# Notebook: a three-helix minibinder against a Gamma-glutamylcyclotransferase family protein

The target was a Gamma-glutamylcyclotransferase family protein from Planctomycetota, possibly one domain of it. The binder was a minibinder of 93 residues.

Target sequence: MTKLFIYGTLKRGYSRSAALDDQQFVSPARTLAYYRLFDTGAYPALVDAVPGVAVEGELWEVDDGCLARLDQIEDVPRLFRRQPVALAEPPDVSDAETYLYQLDAADLRDCGARWP

Starting binder sequence: QVDPKLILALKIRVRNINSWIEDFEAYTEAFIELAESGSGSEEEIEELLELAIFAISKIKRLIRSTKDFRLLQEEVVREARRSGGRGGKRRRR

Backbone model:
Amino acid sequence: MTKLFIYGTLKRGYSRSAALDDQQFVSPARTLAYYRLFDTGAYPALVDAVPGVAVEGELWEVDDGCLARLDQIEDVPRLFRRQPVALAEPPDVSDAETYLYQLDAADLRDCGARWP
Amino acid sequence: QVDPKLILALKIRVRNINSWIEDFEAYTEAFIELAESGSGSEEEIEELLELAIFAISKIKRLIRSTKDFRLLQEEVVREARRSGGRGGKRRRR
């Protein structure tokens, strides 16, 4: 099982949420203020940044089969890469991962703390 | 002494930087292999261009990360100084 922070189309009630139907929702979650969230037009893109903001999302526990499917959805490794993420909430989780955007985000709209 | 969340952020940043170095190497190695052994087909030329773009994107990310890492490092040093900094060392007798 992997602790996965999600912030976009995989969130409950969003367009790709069915990809997590058989997985365990843990809690709402929030990153430390070392990230920025951008809008590509079709989906959000999370990048590490200093200074940044605390990005809102959800924490899930997912199995290896789900991770393989999500990696395909996220076009890993060229578009996104699953990498460690620093969370403020929950405060006791230090081993969460998330999908970080791998392309240049310089011209994308900054979403602030949450997408959409 | 230093806030554990700040230490976590630094540890994660180091791991991410190392992963981007690995990505750059992998894209560059794939580029070189294709350039050495490819037939020059249109599909292979498009892949060479993509590999170059992805390798360059990793260099851009690494350049950005040097500034971000320095800012985090400076914050850790400042916090360590405020908390009595040196830790653990005893004077010689």

Structures and binding effects alike were computed: reasonable guesses from a prediction model, with nothing measured.

The modelled site combined target strands (Tyr35, Val47, Asp48, Arg81, Gln83, Pro84, Leu100, Tyr101) with loops around Tyr34, Val50, Arg78 and Gln102. Binder helix 1 ran past Pro84, Gln83, Asp48 and Arg81. Helix 2 faced Arg78 and Gln102, and helix 3 sat near Tyr34 and Val50. The site mixed greasy surface with charge: target Asp48 is acidic, while Arg78 and Arg81 are basic. The starting design was the first baseline.

## 1. Positions 12, 19, 58 and 75

The mutations were Ile12 to Val, Ser19 to Asn, Lys58 to Arg and Glu75 to Lys. Ile12 packed on target Pro84, Val85 and Ala86; Ser19 hydrogen-bonded to Arg81 and Gln83; Lys58 hydrogen-bonded to Gln102; Glu75 grazed Tyr34.

The four together were likely an improvement, by prediction, and became the new baseline. Val12 kept its three neighbors and Asn19 kept Gln83. Arg58 packed on Gln102 and bonded to its backbone, perhaps helped by its larger polar head. Lys75 touched nothing steadily. The credit could not be divided.

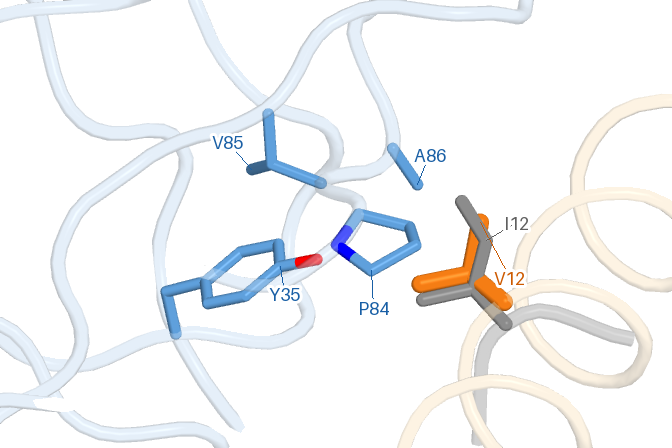
Ile12 to Val, with the old side chain gray, the new one orange and target residues Tyr35, Pro84, Val85 and Ala86 blue. Dashes in these pictures mark polar contacts in a single prediction; a bond that most other predictions lack is treated as absent in the text.

## 2. Positions 13, 15, 68 and 69

The mutations were Arg13 to Tyr, Arg15 to Ser, Asp68 to Glu and Phe69 to Leu. In the baseline, Arg13 packed on target Asp48, Arg15 on Pro84, Asp68 on Val50, and Phe69 on Tyr34 and Val50.

In this variant, the predicted bond with the target was far weaker than in the baseline, which stayed. Glu68 did gain a hydrogen bond to the backbone of Val50, but Tyr13 and Leu69 held no steady contact and Ser15 only brushed Pro84. Tyr13 probably suited acidic Asp48 less well because it lacks arginine's positive charge.

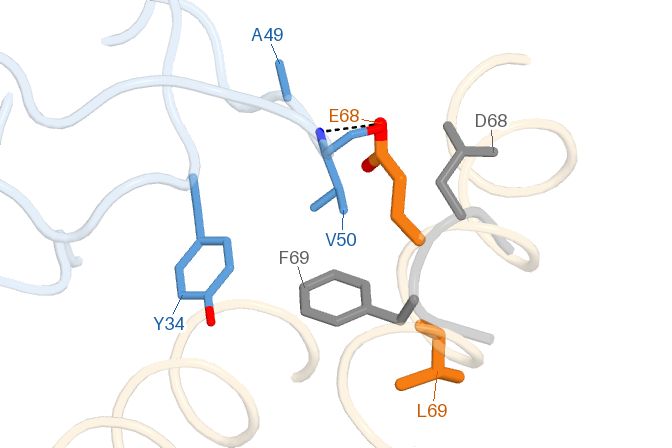
Asp68 to Glu and Phe69 to Leu, beside target Tyr34, Ala49 and Val50.

## 3. Positions 9, 13, 47 and 69

The mutations were Ala9 to Val, Arg13 to Ser, Glu47 to Arg and Phe69 to Trp. Ala9 packed on target Tyr34, Arg13 on Asp48, and Phe69 on Tyr34 and Val50; Glu47 formed a salt bridge with Arg78.

Quick pass on the set: it seemed to hurt predicted binding badly, and the baseline stayed. Val9 added contact with Leu32, yet the other three new residues had no steady partner. Arg47 probably repelled target Arg78, since both are positive.

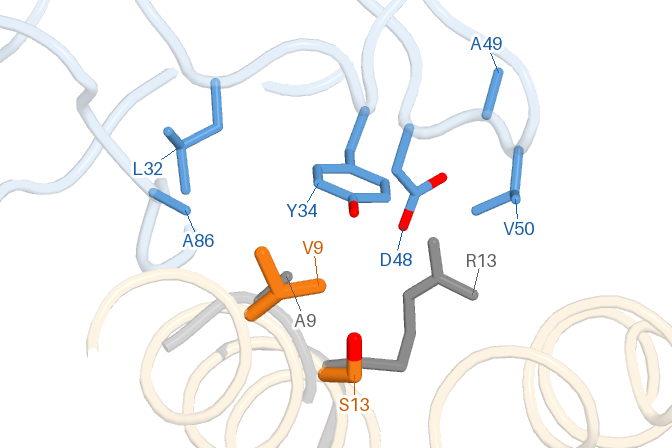
Ala9 to Val and Arg13 to Ser, with target Leu32, Tyr34, Asp48, Ala49, Val50 and Ala86.

## 4. Positions 6, 16, 23 and 58

The mutations were Leu6 to Glu, Asn16 to Arg, Asp23 to Ile and Arg58 to Glu. Leu6 grazed target Tyr34, Asn16 met Gln83, Asp23 formed a salt bridge with Arg81, and Arg58 held Gln102.

Computed against the baseline, the outcome was strongly negative for binding, so the baseline stayed. The model could not place the binder reliably, leaving no new contacts to interpret. Losing the negative charge opposite Arg81 may have contributed, because Ile23 cannot form a salt bridge.

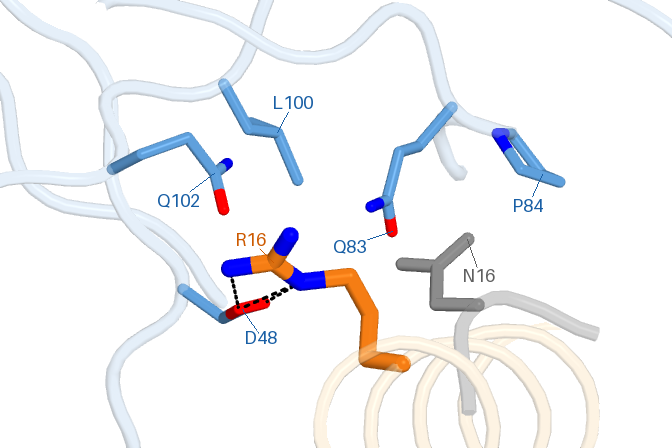
Asn16 to Arg, with target Asp48, Gln83, Pro84, Leu100 and Gln102.

## 5. Positions 6, 13, 47 and 58

The mutations were Leu6 to Val, Arg13 to Ser, Glu47 to Ala and Arg58 to Lys. The old residues lay near target Tyr34, Asp48, Arg78 and Gln102 respectively, with Glu47 salt-bridged to Arg78.

It was through these four mutations that the binder was modified, and its predicted affinity for the target fell. The baseline stayed. Val6 still grazed Tyr34 and Lys58 still hydrogen-bonded to Gln102, but Ser13 and Ala47 had no steady contact. Both had given up a charge that matched the target, a likely part of the cost.

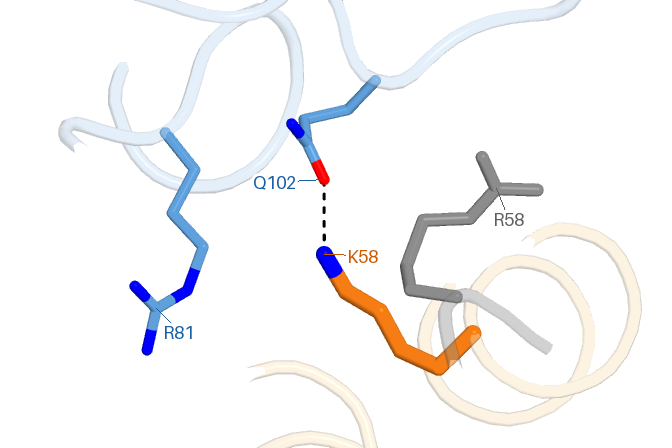
Arg58 to Lys, beside target Arg81 and Gln102.

## 6. Positions 13, 51, 58 and 62

The mutations were Arg13 to Ala, Leu51 to Val, Arg58 to Lys and Leu62 to Tyr. Arg13 packed on target Asp48, Leu51 on Pro77 and Arg78, and Arg58 on Gln102; Leu62 lightly touched Asp48.

Note: this mutant was expected to weaken the complex with the target greatly, and the baseline stayed. Its predicted placement was too uncertain for contacts to be read. Ala13 had no charge to offer Asp48, which may be one factor among several.

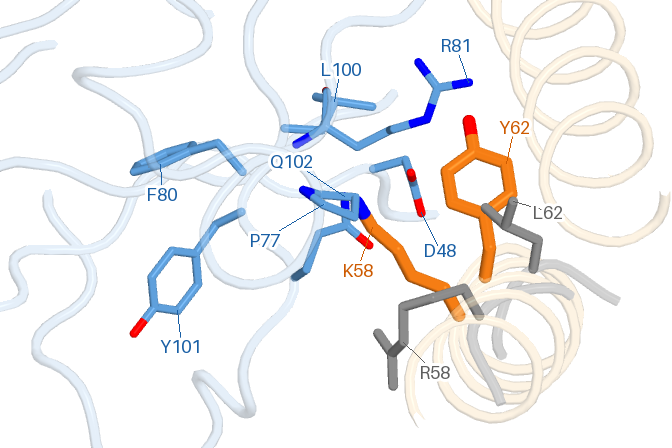
Arg58 to Lys and Leu62 to Tyr, the variant laid onto the earlier design's pose, with target Asp48, Pro77, Phe80, Arg81, Leu100, Tyr101 and Gln102.

## 7. Positions 15, 23, 58 and 61

The mutations were Arg15 to Glu, Asp23 to Glu, Arg58 to Ile and Arg61 to Tyr. Arg15 packed on target Pro84, Asp23 paired with Arg81, Arg58 held Gln102, and Arg61 formed a salt bridge with Asp48.

The set was likely a wash by prediction, and the baseline stayed. Glu15 kept Pro84 and Glu23 kept Arg81, as its retained negative charge would allow. Ile58 moved to Arg81 and Tyr61 to Gln102. Arg13 gained a salt bridge with Asp48, perhaps offsetting the one lost at position 61.

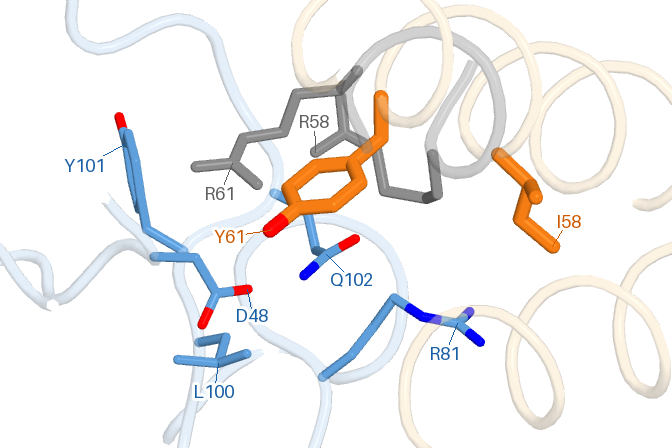
Arg61 to Tyr and Arg58 to Ile, the old binder laid onto the new pose, with target Asp48, Arg81, Leu100, Tyr101 and Gln102.

## 8. Position 16

The only mutation was Asn16 to Tyr, in the middle of helix 1. Asn16 packed on target Gln83 and bonded to it through its backbone.

In the Asn16 to Tyr variant, the predicted bond with the target was stronger than in the baseline, and this mutant replaced it. Tyr16 packed on Asp48, Gln83, Pro84 and Leu100 and hydrogen-bonded to Tyr35 and the backbone of Pro84. A large aromatic ring with a polar hydroxyl probably suited this mixed surface better than a small amide.

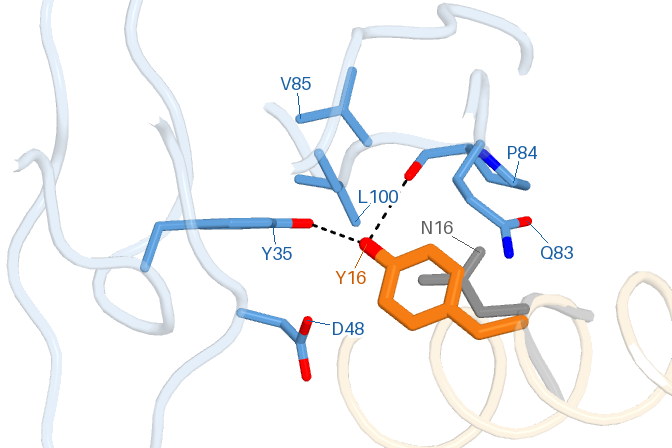
Asn16 to Tyr, with target Tyr35, Asp48, Gln83, Pro84, Val85 and Leu100.

## 9. Positions 15, 16, 51 and 54

The mutations were Arg15 to Glu, Tyr16 to Arg, Leu51 to Lys and Phe54 to Asp. Arg15 packed on target Pro84, Tyr16 spanned Tyr35 to Leu100, and Leu51 and Phe54 packed on Arg78.

Quick pass on the set: it seemed to hurt predicted binding, and the baseline stayed. Arg16 formed a salt bridge with Asp48 but lost Tyr35, while Lys51 and Asp54 made no steady contact. Charged groups probably replaced the greasy packing at 51 and 54 poorly.

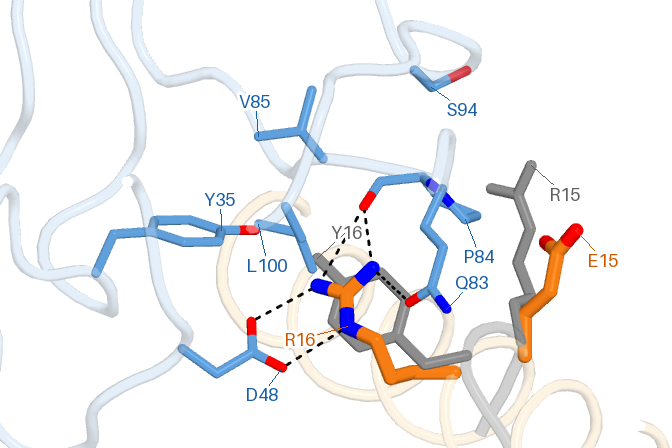
Tyr16 to Arg and Arg15 to Glu, with target Tyr35, Asp48, Gln83, Pro84, Val85, Ser94 and Leu100.

## 10. Positions 5, 40, 65 and 71

The mutations were Lys5 to Pro, Gly40 to Ala, Ser65 to Thr and Leu71 to Lys. Lys5 packed on target Leu32 and Ser65 grazed Asp48; the other two had no steady contact.

Computed against the baseline, the outcome was flat for binding, and the baseline stayed. Pro5 still packed on Leu32, and the remaining three touched nothing steadily. The set mostly lay outside the main contacts, a plausible reason for the small effect.

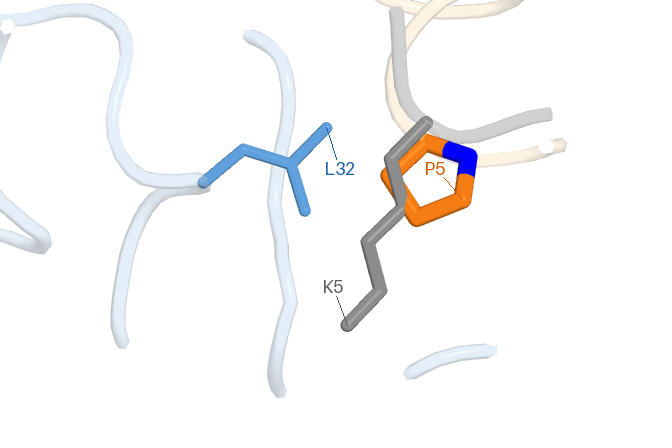
Lys5 to Pro, beside target Leu32.

## 11. Positions 50, 54, 58 and 69

The mutations were Glu50 to Asp, Phe54 to Asp, Arg58 to Asn and Phe69 to Leu. Glu50 and Phe54 met target Arg78, Arg58 held Gln102, and Phe69 packed on Tyr34 and Val50.

It was through these mutations that the binder was modified, and its predicted affinity for the target fell sharply. The baseline stayed. Leu69 kept both neighbors, but the three helix 2 replacements lost theirs. Shorter side chains there probably reached the target less well.

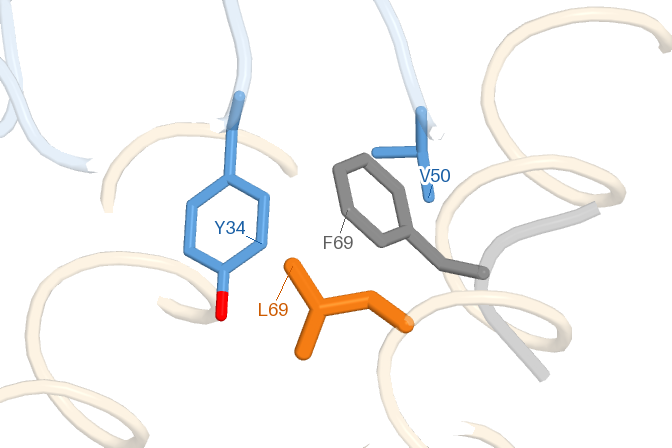
Phe69 to Leu, with target Tyr34 and Val50.

## 12. Position 51

The only mutation was Leu51 to Tyr, on helix 2. Leu51 packed on target Pro77 and Arg78.

Note: Leu51 to Tyr was expected to weaken the complex with the target greatly, so the baseline stayed. Tyr51 kept Arg78 but lost Pro77, and neighboring Glu47 lost its salt bridge with Arg78. The bulkier ring may have disturbed a spot that suited a compact greasy residue.

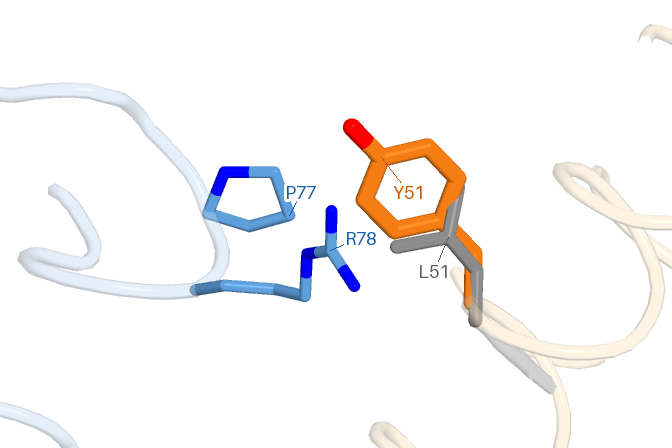
Leu51 to Tyr, with target Pro77 and Arg78.

## 13. Positions 15, 50, 61 and 72

The mutations were Arg15 to His, Glu50 to Met, Arg61 to Lys and Leu72 to Met. Arg15 packed on target Pro84, Glu50 grazed Arg78, Arg61 formed a salt bridge with Asp48, and Leu72 packed on Val50.

The set was likely a setback by prediction, and the baseline stayed. His15 kept Pro84, Met72 only grazed Tyr34, and Met50 and Lys61 had no steady contact. Arg13 also lost Asp48, leaving that acidic residue without either salt bridge, a probable cost.

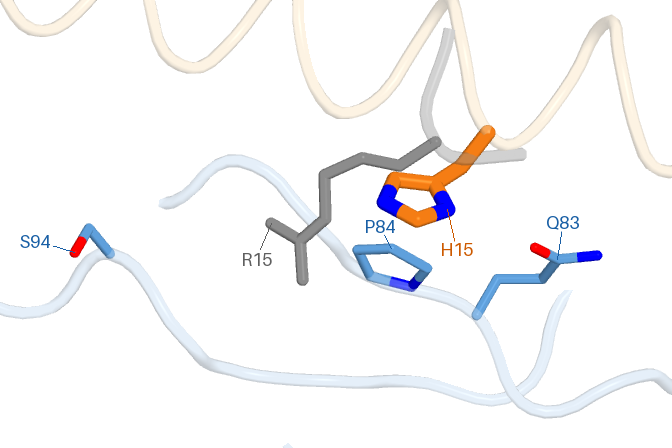
Arg15 to His, with target Gln83, Pro84 and Ser94.

## 14. Positions 6, 15, 32 and 58

The mutations were Leu6 to Arg, Arg15 to Gln, Ile32 to Leu and Arg58 to Ile. Leu6 packed on target Tyr34, Arg15 on Pro84, and Arg58 on Gln102; Ile32 had no steady contact.

In this variant, the predicted bond with the target was weaker than in the baseline, which stayed. Arg6 hydrogen-bonded to Tyr34 and Gln15 kept Pro84, but Ile58 lost Gln102 and Leu51 lost its packing. Ile58 cannot hydrogen-bond through its side chain, which may have contributed.

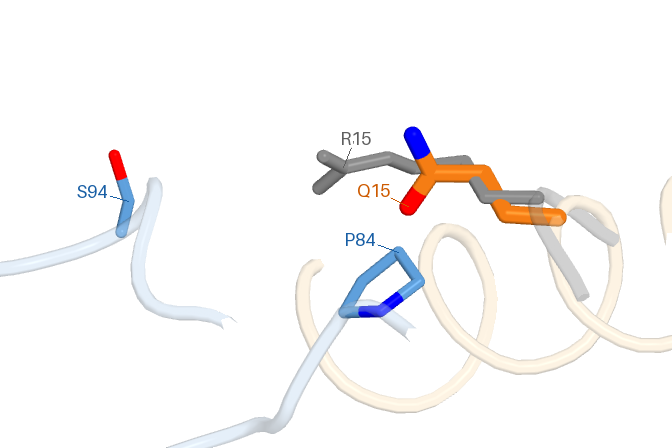
Arg15 to Gln, beside target Pro84 and Ser94.

## 15. Positions 19, 51, 58 and 69

The mutations were Asn19 to Asp, Leu51 to Glu, Arg58 to Met and Phe69 to Tyr. Asn19 hydrogen-bonded to target Arg81 and Gln83, Leu51 packed on Pro77 and Arg78, Arg58 held Gln102, and Phe69 met Tyr34 and Val50.

Quick pass on the set: it seemed to hurt predicted binding badly, and the baseline stayed. Asp19 kept Gln83. Glu51 gained a salt bridge with Arg78 as Glu47 lost one, so the charge pairing was probably traded rather than increased. Met58 and Tyr69 had no steady contact.

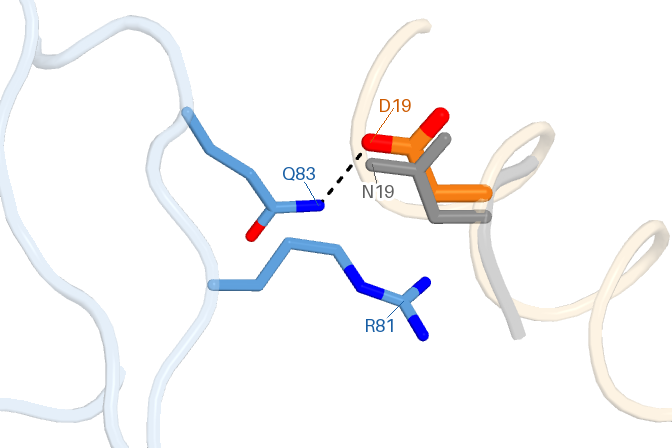
Asn19 to Asp, the old binder laid onto the new pose, with target Arg81 and Gln83.

## 16. Positions 15, 27, 68 and 75

The mutations were Arg15 to Glu, Tyr27 to Phe, Asp68 to Met and Lys75 to Glu. Arg15 packed on target Pro84 and Tyr27 grazed Pro77; Asp68 and Lys75 had no steady contact.

Computed against the baseline, the outcome was positive for binding, and this mutant became the new baseline. Glu15 and Phe27 kept their neighbors, Glu75 stayed free, and Met68 packed on Tyr34. Nearby Lys67 gained contact with Val50. Met68's greasy side chain probably suited Tyr34, though its share of the gain was not isolated.

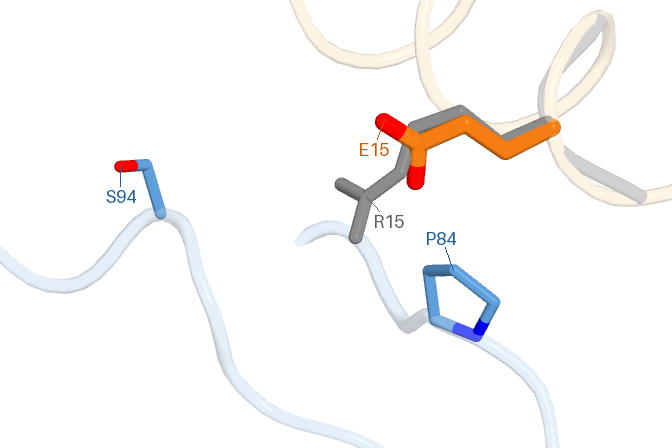
Arg15 to Glu, with target Pro84 and Ser94.

## 17. Position 23

The only mutation was Asp23 to His, on helix 1. Asp23 formed a salt bridge with target Arg81.

It was through Asp23 to His that the binder was modified, and its predicted affinity for the target fell sharply. The baseline stayed. His23 hydrogen-bonded to Gln102 instead, the binder shifted on the target, and Arg13 lost its salt bridge with Asp48. Histidine lacks aspartate's negative charge, the likely reason Arg81 was poorly served.

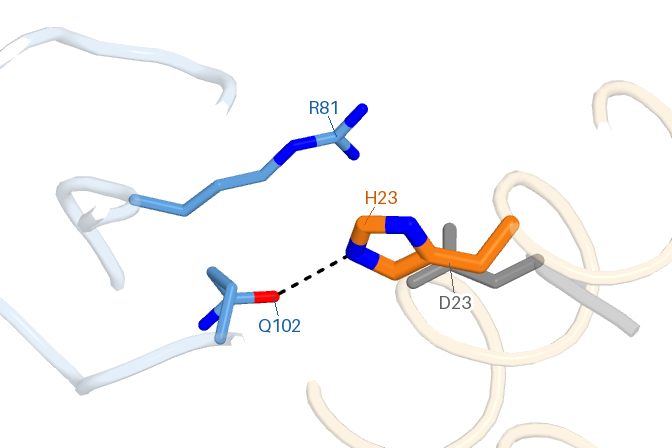
Asp23 to His, the old binder laid onto the new pose, with target Arg81 and Gln102.

## 18. Position 16 again

The only mutation was Tyr16 to Asn. Tyr16 hydrogen-bonded to target Tyr35 and the backbone of Pro84, and packed on Asp48, Gln83, Pro84 and Leu100.

Note: Tyr16 to Asn was expected to weaken the complex with the target greatly, so the baseline stayed. Asn16 packed only on Gln83, and Lys67 lost Val50. The smaller side chain probably could not replace the contacts of the aromatic ring.

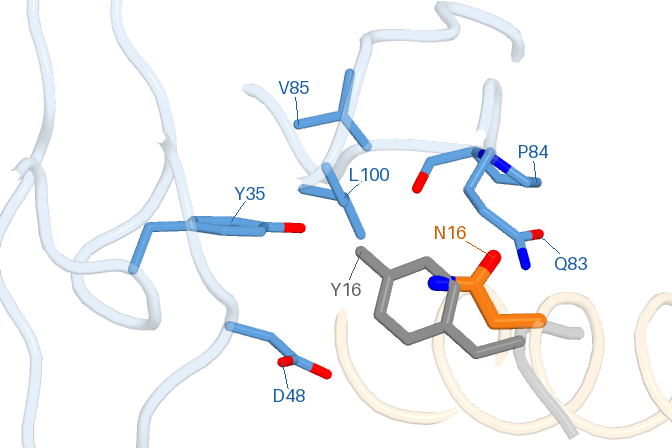
Tyr16 to Asn, with target Tyr35, Asp48, Gln83, Pro84, Val85 and Leu100.

## The final design

The overall best was the mutant from entry 16, predicted to bind far better than the starting design. It differed from the start by Val12, Glu15, Tyr16, Asn19, Phe27, Arg58 and Met68; position 75 had returned to Glu.

Final binder sequence: QVDPKLILALKVRVEYINNWIEDFEAFTEAFIELAESGSGSEEEIEELLELAIFAISRIKRLIRSTKMFRLLQEEVVREARRSGGRGGKRRRR

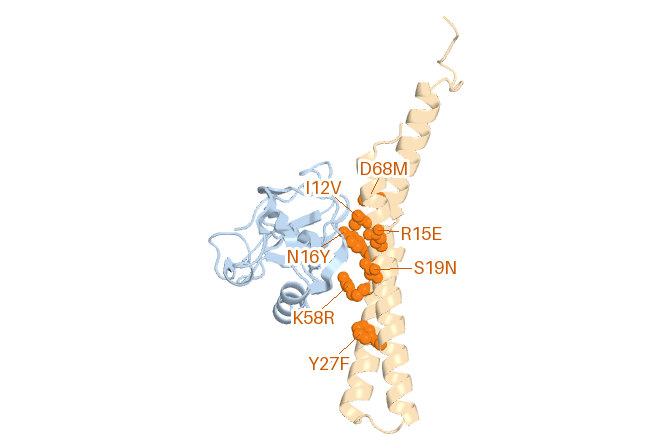
The whole final complex, with the target pale blue, the binder pale orange and the side chains that differ from the start shown as orange spheres.

## What this target wants from a binder

The predictions favored a large aromatic with a hydroxyl at position 16, facing target Tyr35, Asp48, Gln83, Pro84 and Leu100. This was the clearest lesson, since Tyr was tested alone in both directions. They also favored an acidic residue at 23 for Arg81: His alone fared far worse, while Glu kept the salt bridge in an even set.

Leucine looked best at 51, against Pro77 and Arg78. Tyr alone was far worse there, and Val, Lys and Glu all sat in losing sets. Less certainly, because mutations came together, the model favored acidic Glu47 near Arg78, basic Arg13 near Asp48, and aromatic Phe54 and Phe69. Arg58 suited Gln102 in the final design, though Ile was tolerated in one set and not in another. Arg61 paired with Asp48, yet Tyr appeared there in an even set.

Position 15 was less telling: Glu, His and Gln all kept Pro84, with mixed outcomes. Met68 was promising but never tested alone. The predictions advise against placing positive charge near Arg78 or Arg81, removing it near Asp48, or shrinking the side chain at 16.